Interviewer: The target is a DUF6968 domain-containing protein from Devosia.

Target sequence: MMIAGVRKMTVMTDAGERTVEIRMYLPEPAGPAWDCRYEIDWPEGTISSFAGGNDAIAALHAAIEKIGMELYMSRYHHERRMWWLKPWEGYGFPLPKGARDLLIGHDQRFYGLDADSEGGPD

Starting nanobody, numbered sequentially along the chain: EVQLLESGGGLVQAGDSLRLSCAASGRTSSVKTMGWFRQAPGKEREFVAAISLKFDFLYYADSVKGRFTISRDNAKNTVYLQMNSLKPEDTAIYYCAAGTSRYPDLSILAEEYDYWGQGTQVTVSS

Backbone model:
Amino acid sequence: MMIAGVRKMTVMTDAGERTVEIRMYLPEPAGPAWDCRYEIDWPEGTISSFAGGNDAIAALHAAIEKIGMELYMSRYHHERRMWWLKPWEGYGFPLPKGARDLLIGHDQRFYGLDADSEGGPD
Amino acid sequence: EVQLLESGGGLVQAGDSLRLSCAASGRTSSVKTMGWFRQAPGKEREFVAAISLKFDFLYYADSVKGRFTISRDNAKNTVYLQMNSLKPEDTAIYYCAAGTSRYPDLSILAEEYDYWGQGTQVTVSS
Repeated sequence: MMIAGVRKMTVMTDAGERTVEIRMYLPEPAGPAWDCRYEIDWPEGTISSFAGGNDAIAALHAAIEKIGMELYMSRYHHERRMWWLKPWEGYGFPLPKGARDLLIGHDQRFYGLDADSEGGPD
Repeated sequence: EVQLLESGGGLVQAGDSLRLSCAASGRTSSVKTMGWFRQAPGKEREFVAAISLKFDFLYYADSVKGRFTISRDNAKNTVYLQMNSLKPEDTAIYYCAAGTSRYPDLSILAEEYDYWGQGTQVTVSS
């Protein structure tokens, strides 16, 4: 399997800061569909999962959103012990439409979820 | 108050496939995760695979990645473990487990599971 992308997150554990590497692989055929696999190196152990789609692009898009859900549903997010670039600015992953109210910081602002408060040109 | 019933174990040759099933019954509304663990003689119980039922997050041990697939039947509180390309090292008692933790990333930890089946033997001969 070929890597499509890597992101390194930081989490705070009882033993100090740890790097959490996220690896997404290029989509591959899976019978009549396509699978896009990914791994997340949580301090407790590496998890491995995937998202499916009708073609490679659909699978890749679904995987990016599913990784976002993994991060936002994790204990580290809930306990505010995880960051990418800056604390509490999100992780640079999208969420599915029905879950976008979970977004924080830059991830939230990227979607313009508070449109009444975003006036004027930047 | 949740009962777990495993089935599908047996004796096979290296390279064969088996499919394990685990049916959950009782007060299953609190179950958030179902998973498989295994224990070989003289070894500690180890994580094999898990599924977060709400979001279908899938977790696999490195030793089974690419060979095993966990899945579920949404209409029944049943999970499956499809085991392909079996090796003698896969010989173990396989336990189904069910947990109530809200955090899917904890699904790899045995201590996060509240209910356990009695296990089913898988034996892989060379």

Designer: All the structures and outcomes here are computed predictions, and none is a laboratory measurement.

Interviewer: The first candidate carries L106E, in the nanobody's CDR3. How does it fare?

Designer: It ranks lower than the starting design, which is our baseline. The substitution trades a hydrophobic side chain for a negative charge, but neither version settles reliably on the target, so I can't tie the result to a contact.

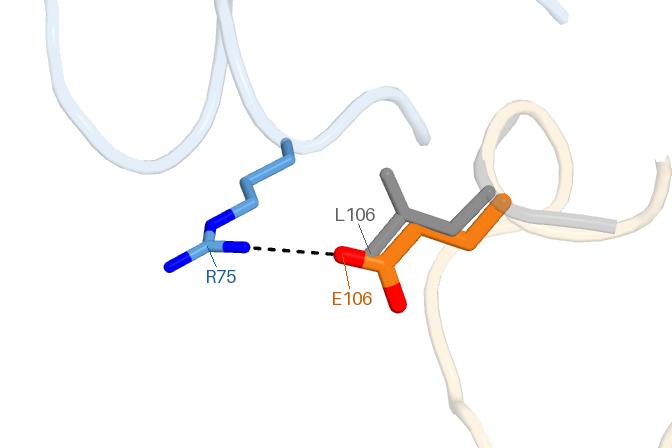
L106E is shown near target R75, with the old side chain in gray, the new one in orange and the target's residues in blue. These views use one predicted model apiece and draw its polar contacts as dashes; the text goes by what most predictions agree on, which may be fewer bonds.

Interviewer: What about L109I, further along CDR3?

Designer: Predicted affinity falls. Isoleucine is as hydrophobic as leucine but branches closer to the backbone. The binding position remains uncertain, so whether that shape matters at the interface is unclear.

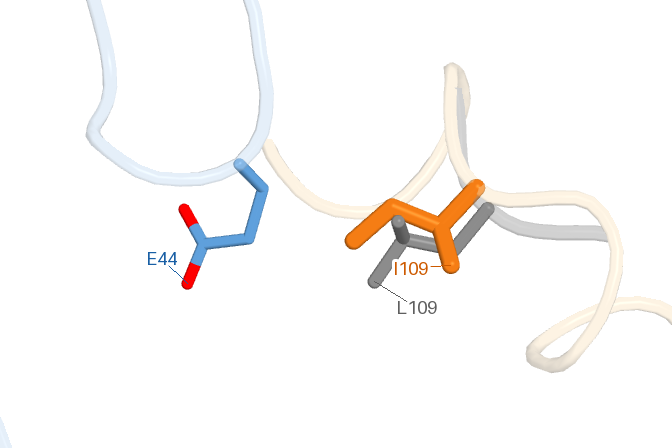
This close-up shows L109I with target E44.

Interviewer: And a charge at the same position, L109R?

Designer: That is also a poorer predicted binder. Arginine offers a long, positive side chain, but no dependable pose emerges to show a partner for it. The baseline keeps L109.

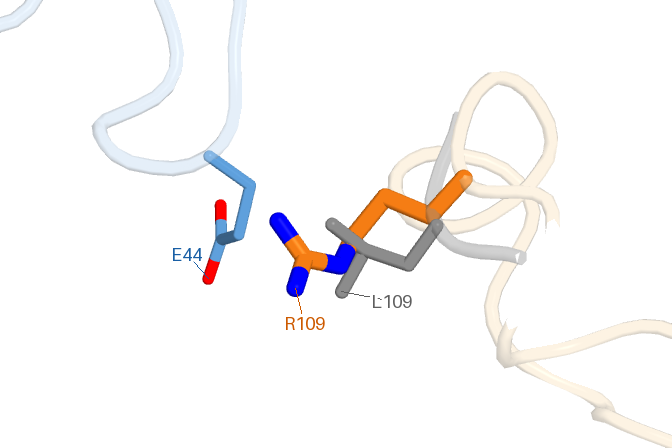
L109R is drawn beside target E44.

Interviewer: What happens with L58Y in CDR2 together with L106I in CDR3?

Designer: The modelled interface deteriorates. One leucine becomes a larger aromatic residue and the other changes its branching. With both made together and the placement still unresolved, I can't blame either one.

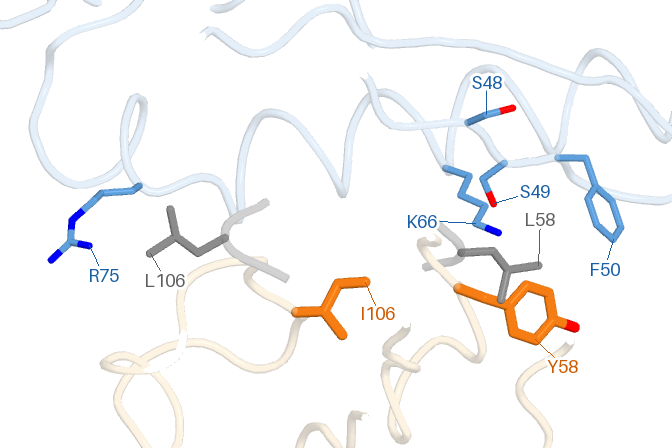
L58Y and L106I appear with target S48, S49, F50, K66 and R75.

Interviewer: How does Y103D do, in CDR3?

Designer: Predicted affinity decreases. A broad aromatic ring gives way to a short acid, leaving less surface to pack against a partner. That is only general chemistry, since neither design docks convincingly.

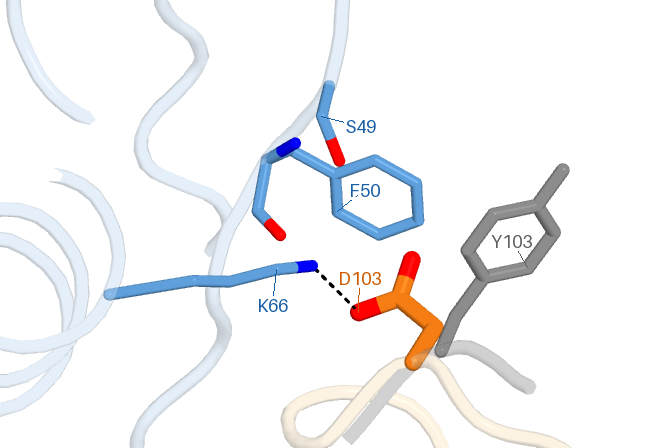
Y103D is shown with target S49, F50 and K66, with the old binder laid onto the new pose.

Interviewer: And Y59M, in CDR2?

Designer: This candidate ranks lower. Methionine is flexible and hydrophobic, and lacks tyrosine's ring and hydroxyl. There are no trustworthy contacts to say which loss matters.

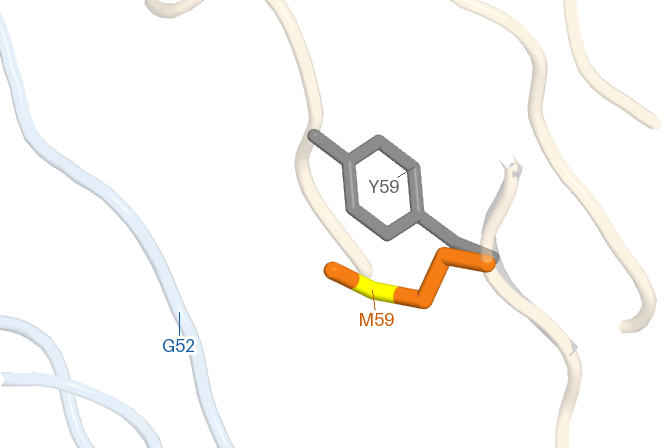
Y59M appears near target G52, with the old binder superimposed on the new pose.

Interviewer: What does Y103T do?

Designer: It makes a poorer predicted binder. Threonine keeps a hydroxyl and adds no charge, yet it too falls short of tyrosine. That may point to a need for size or a ring here, though the pose is still undefined.

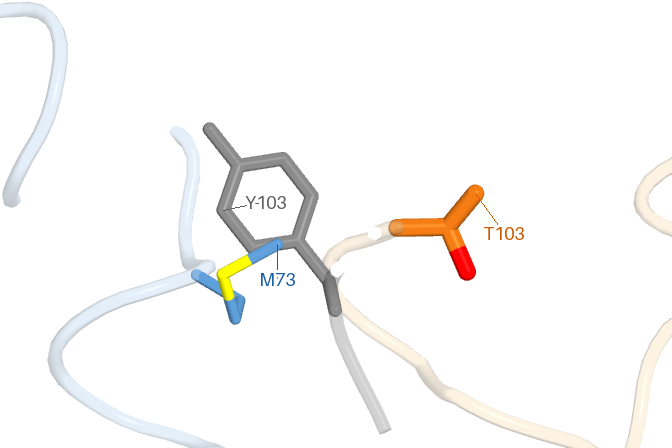
Y103T is drawn with target M73, with the old binder overlaid on the new pose.

Interviewer: What comes of L58P, in CDR2?

Designer: Predicted affinity falls. Proline restricts the backbone and removes its amide hydrogen, which could disturb this stretch of the nanobody. Without a settled complex, that remains a guess.

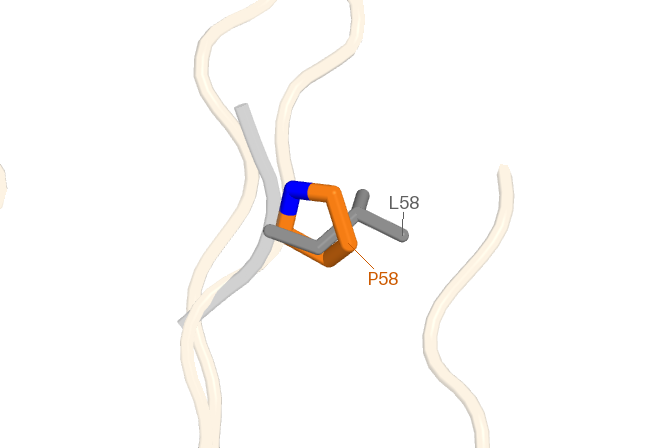
L58P is shown with the old binder laid onto the new pose and no target residue close enough to draw.

Interviewer: Suppose CDR3 takes both Y103W and D105V.

Designer: The modelled interface deteriorates. The pair enlarges a ring and removes a negative charge, making the loop more hydrophobic. It yields no reliable binding position, and this candidate can't separate the two effects.

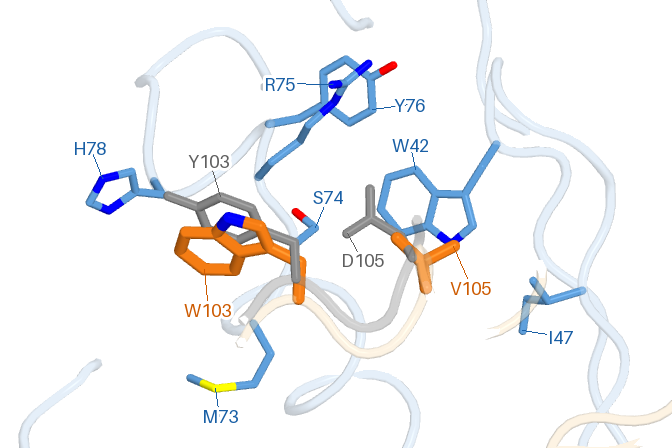
Y103W and D105V appear among target W42, I47, M73, S74, R75, Y76 and H78.

Interviewer: How about D56W with F57Y, in CDR2?

Designer: Together they rank lower. A bulky ring replaces an acid, and its neighbor gains a hydroxyl. The docking is too uncertain to explain the result.

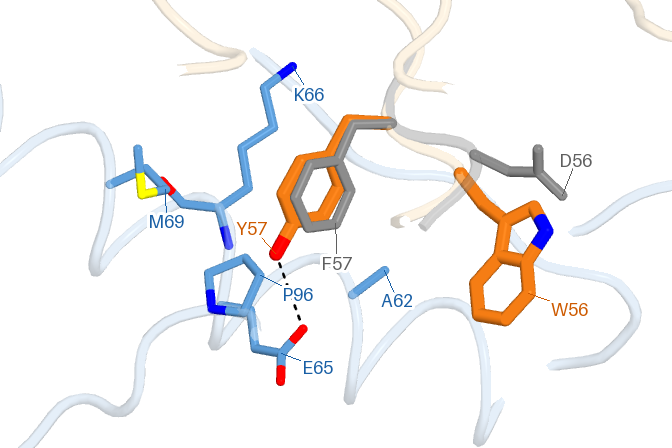
D56W and F57Y are shown with target A62, E65, K66, M69 and P96, with the old binder laid onto the new pose.

Interviewer: And Y59I in CDR2 combined with P104W in CDR3?

Designer: Predicted affinity decreases. Position 59 loses its ring, while CDR3 trades a rigid proline for a large aromatic side chain. Either could be costly, and again there is no firm pose to consult.

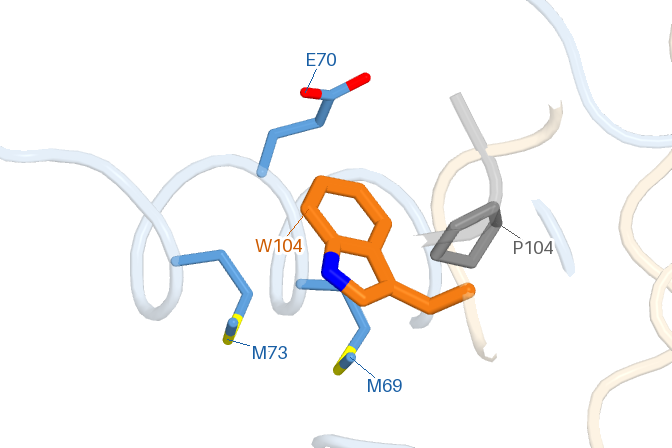
P104W is drawn with target M69, E70 and M73, with the old binder overlaid on the new pose.

Interviewer: What does D105V do on its own?

Designer: It gives a poorer predicted binder, so the valine is unfavorable even without Y103W. Perhaps this position prefers a polar side chain, but no dependable contacts show why.

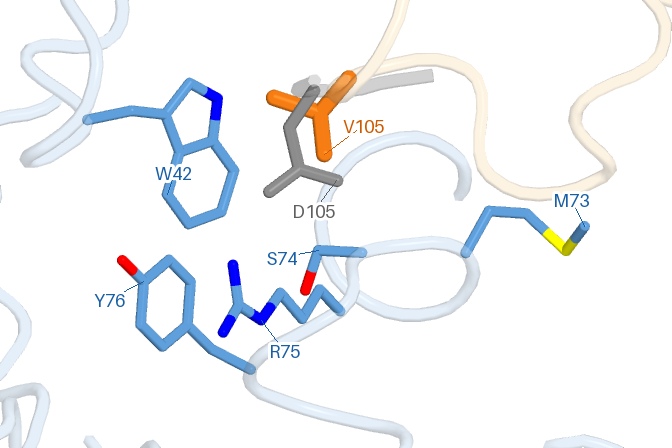
D105V appears with target W42, M73, S74, R75 and Y76.

Interviewer: And Y59I alone?

Designer: That ranks lower too, and the starting design remains the baseline. Both isoleucine and methionine trail tyrosine here, suggesting that hydrophobic character alone is not enough. The placement on the target is still uncertain.

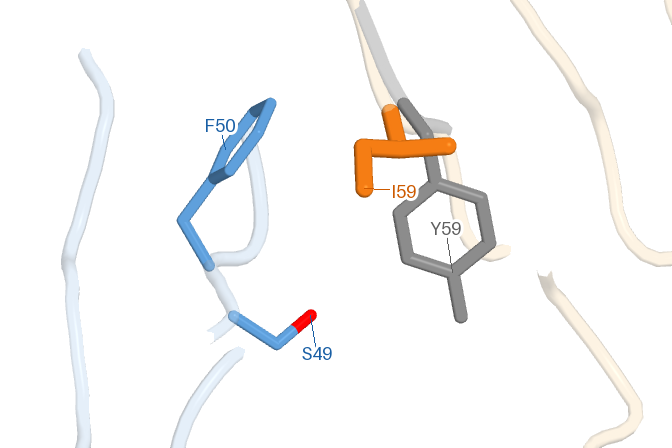
Y59I is shown near target S49 and F50, with the old binder superimposed on the new pose.

Interviewer: What about S52F, in CDR2?

Designer: Predicted affinity rises, and this candidate becomes the baseline. The nanobody now adopts a credible pose, yet F52 makes no consistent contact with the target, so contacts don't explain the gain. Replacing a small serine with a large ring may help indirectly, perhaps by supporting the nanobody's own loops.

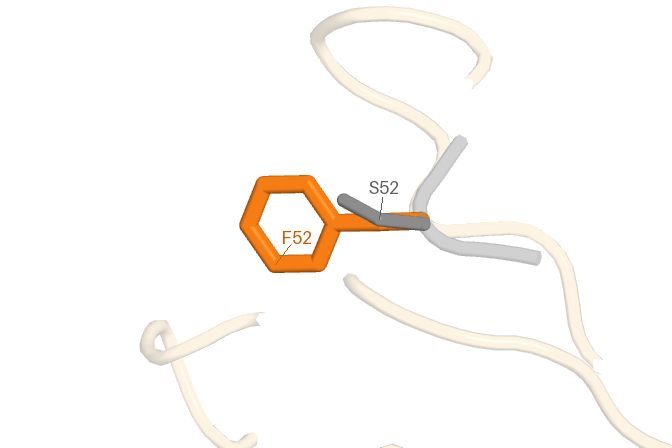
S52F is shown with no target residue near enough to be drawn.

Interviewer: With F52 in place, how does Y103D fare?

Designer: It is a far poorer predicted binder. In the baseline, the nanobody's Y103 rests against target S74, R75 and H78 and forms a hydrogen bond with H78. With aspartate, the reliable pose disappears altogether. I infer that this patch needs tyrosine's reach and broad surface, which also fits the earlier aspartate and threonine results. Y103 stays.

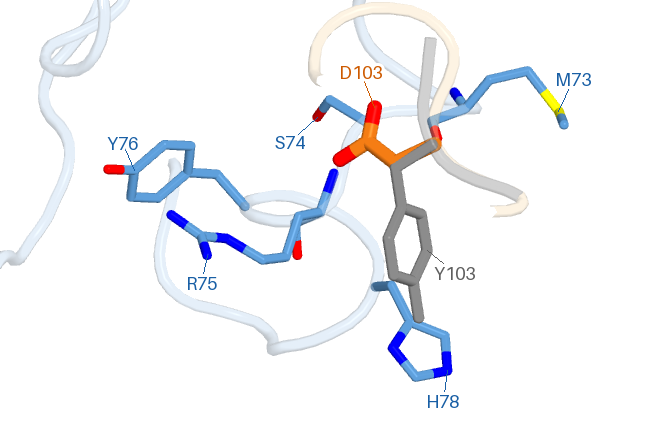
Y103D appears with target M73, S74, R75, Y76 and H78, with the variant laid onto the earlier design's pose.

Interviewer: What happens with D105E, in CDR3?

Designer: The modelled interface improves greatly, and E105 joins F52 in the baseline. The old aspartate lies against target W42 and S74 and hydrogen-bonds to the backbone of R75, but it also sits close to the target's negatively charged E44. Glutamate keeps the packing and the hydrogen bond without that close approach of like charges. The nanobody's L106 also gains packing against E44.

The extra methylene probably lets the acid avoid repulsion while still reaching the backbone. Valine would remove the repulsion too, but its side chain can't form a hydrogen bond, which may be why it did not help the starting design.

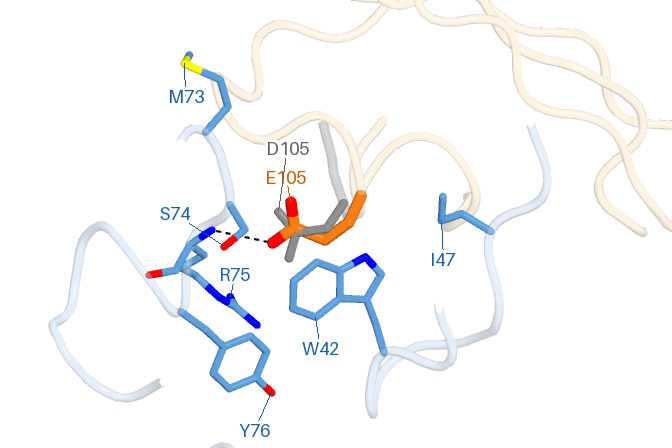
D105E is drawn among target W42, I47, M73, S74, R75 and Y76.

Interviewer: And T33A in CDR1 together with L106E in CDR3?

Designer: Predicted affinity increases, and both substitutions enter the baseline. Position 33 has no lasting target contact as either threonine or alanine. At 106, leucine's packing against target E44 gives way to a salt bridge between the new glutamate and target R75.

That charge pairing is a plausible source of the gain, but neither substitution is isolated on this baseline. L106E alone ranks lower in the starting design, so any benefit seems to depend on context, perhaps on a loop already positioned to reach R75.

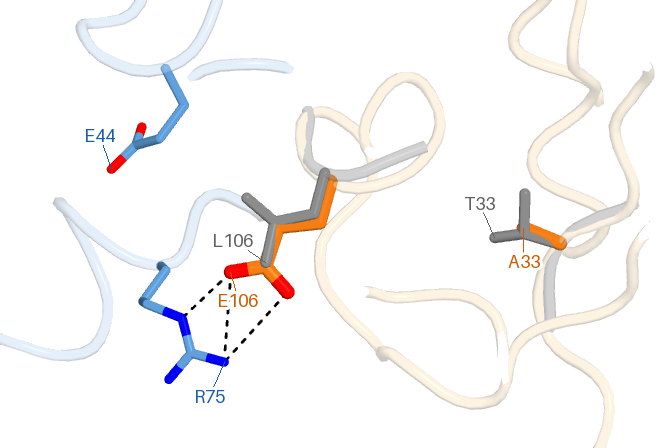
L106E and T33A are shown with target E44 and R75.

Interviewer: Which design comes out best overall?

Designer: The one carrying T33A, S52F, D105E and L106E. It ranks far higher than the start, and its interface is predicted with confidence.

Its sequence is: EVQLLESGGGLVQAGDSLRLSCAASGRTSSVKAMGWFRQAPGKEREFVAAIFLKFDFLYYADSVKGRFTISRDNAKNTVYLQMNSLKPEDTAIYYCAAGTSRYPEESILAEEYDYWGQGTQVTVSS

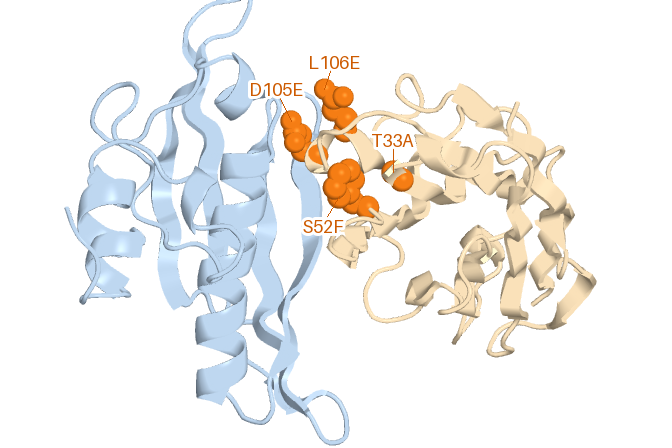
The whole final complex has the target in pale blue, the binder in pale orange and the side chains that differ from the start as orange spheres.

Interviewer: So what does this target want from a binder?

Designer: The predictions favor covering both its helical surface and the adjoining strands. On the helical side, CDR2 supplies aromatic rings: F55 meets target M69 and M73, and F57 lies against K66, M69 and E70. The binder's Y59 spans both surfaces, contacting target I47, S49 and E70 and hydrogen-bonding to E70, which may explain its preference for tyrosine.

Along the strands, the backbone matters too. The binder's L58 makes a backbone hydrogen bond with target S49, its framework Y60 pairs backbone to backbone with S48, and both side chains pack against F50. Framework K65 forms a salt bridge with target E39, although the binder's D62 remains close to that same negative charge.

In CDR3, the best-supported choices are tyrosine at 103, against target S74, R75 and H78, and glutamate at 105, against W42 and S74 and bonded to the R75 backbone. Glutamate at 106 suits the charge of R75 in this setting. Around them, the binder's R102 hydrogen-bonds to target H78, while its nonpolar P104 covers M73, I108 meets G45 and I47, and L109 rests on E44. Phenylalanine is also favored at 52, apparently for an indirect reason.

Above all, the predictions favor avoiding a short acid at 103 and keeping the charge at 105 clear of target E44. They also count against threonine at 103, valine at 105, proline at 58, methionine or isoleucine at 59, and isoleucine or arginine at 109, though those lessons are less certain because they come from designs with no settled pose.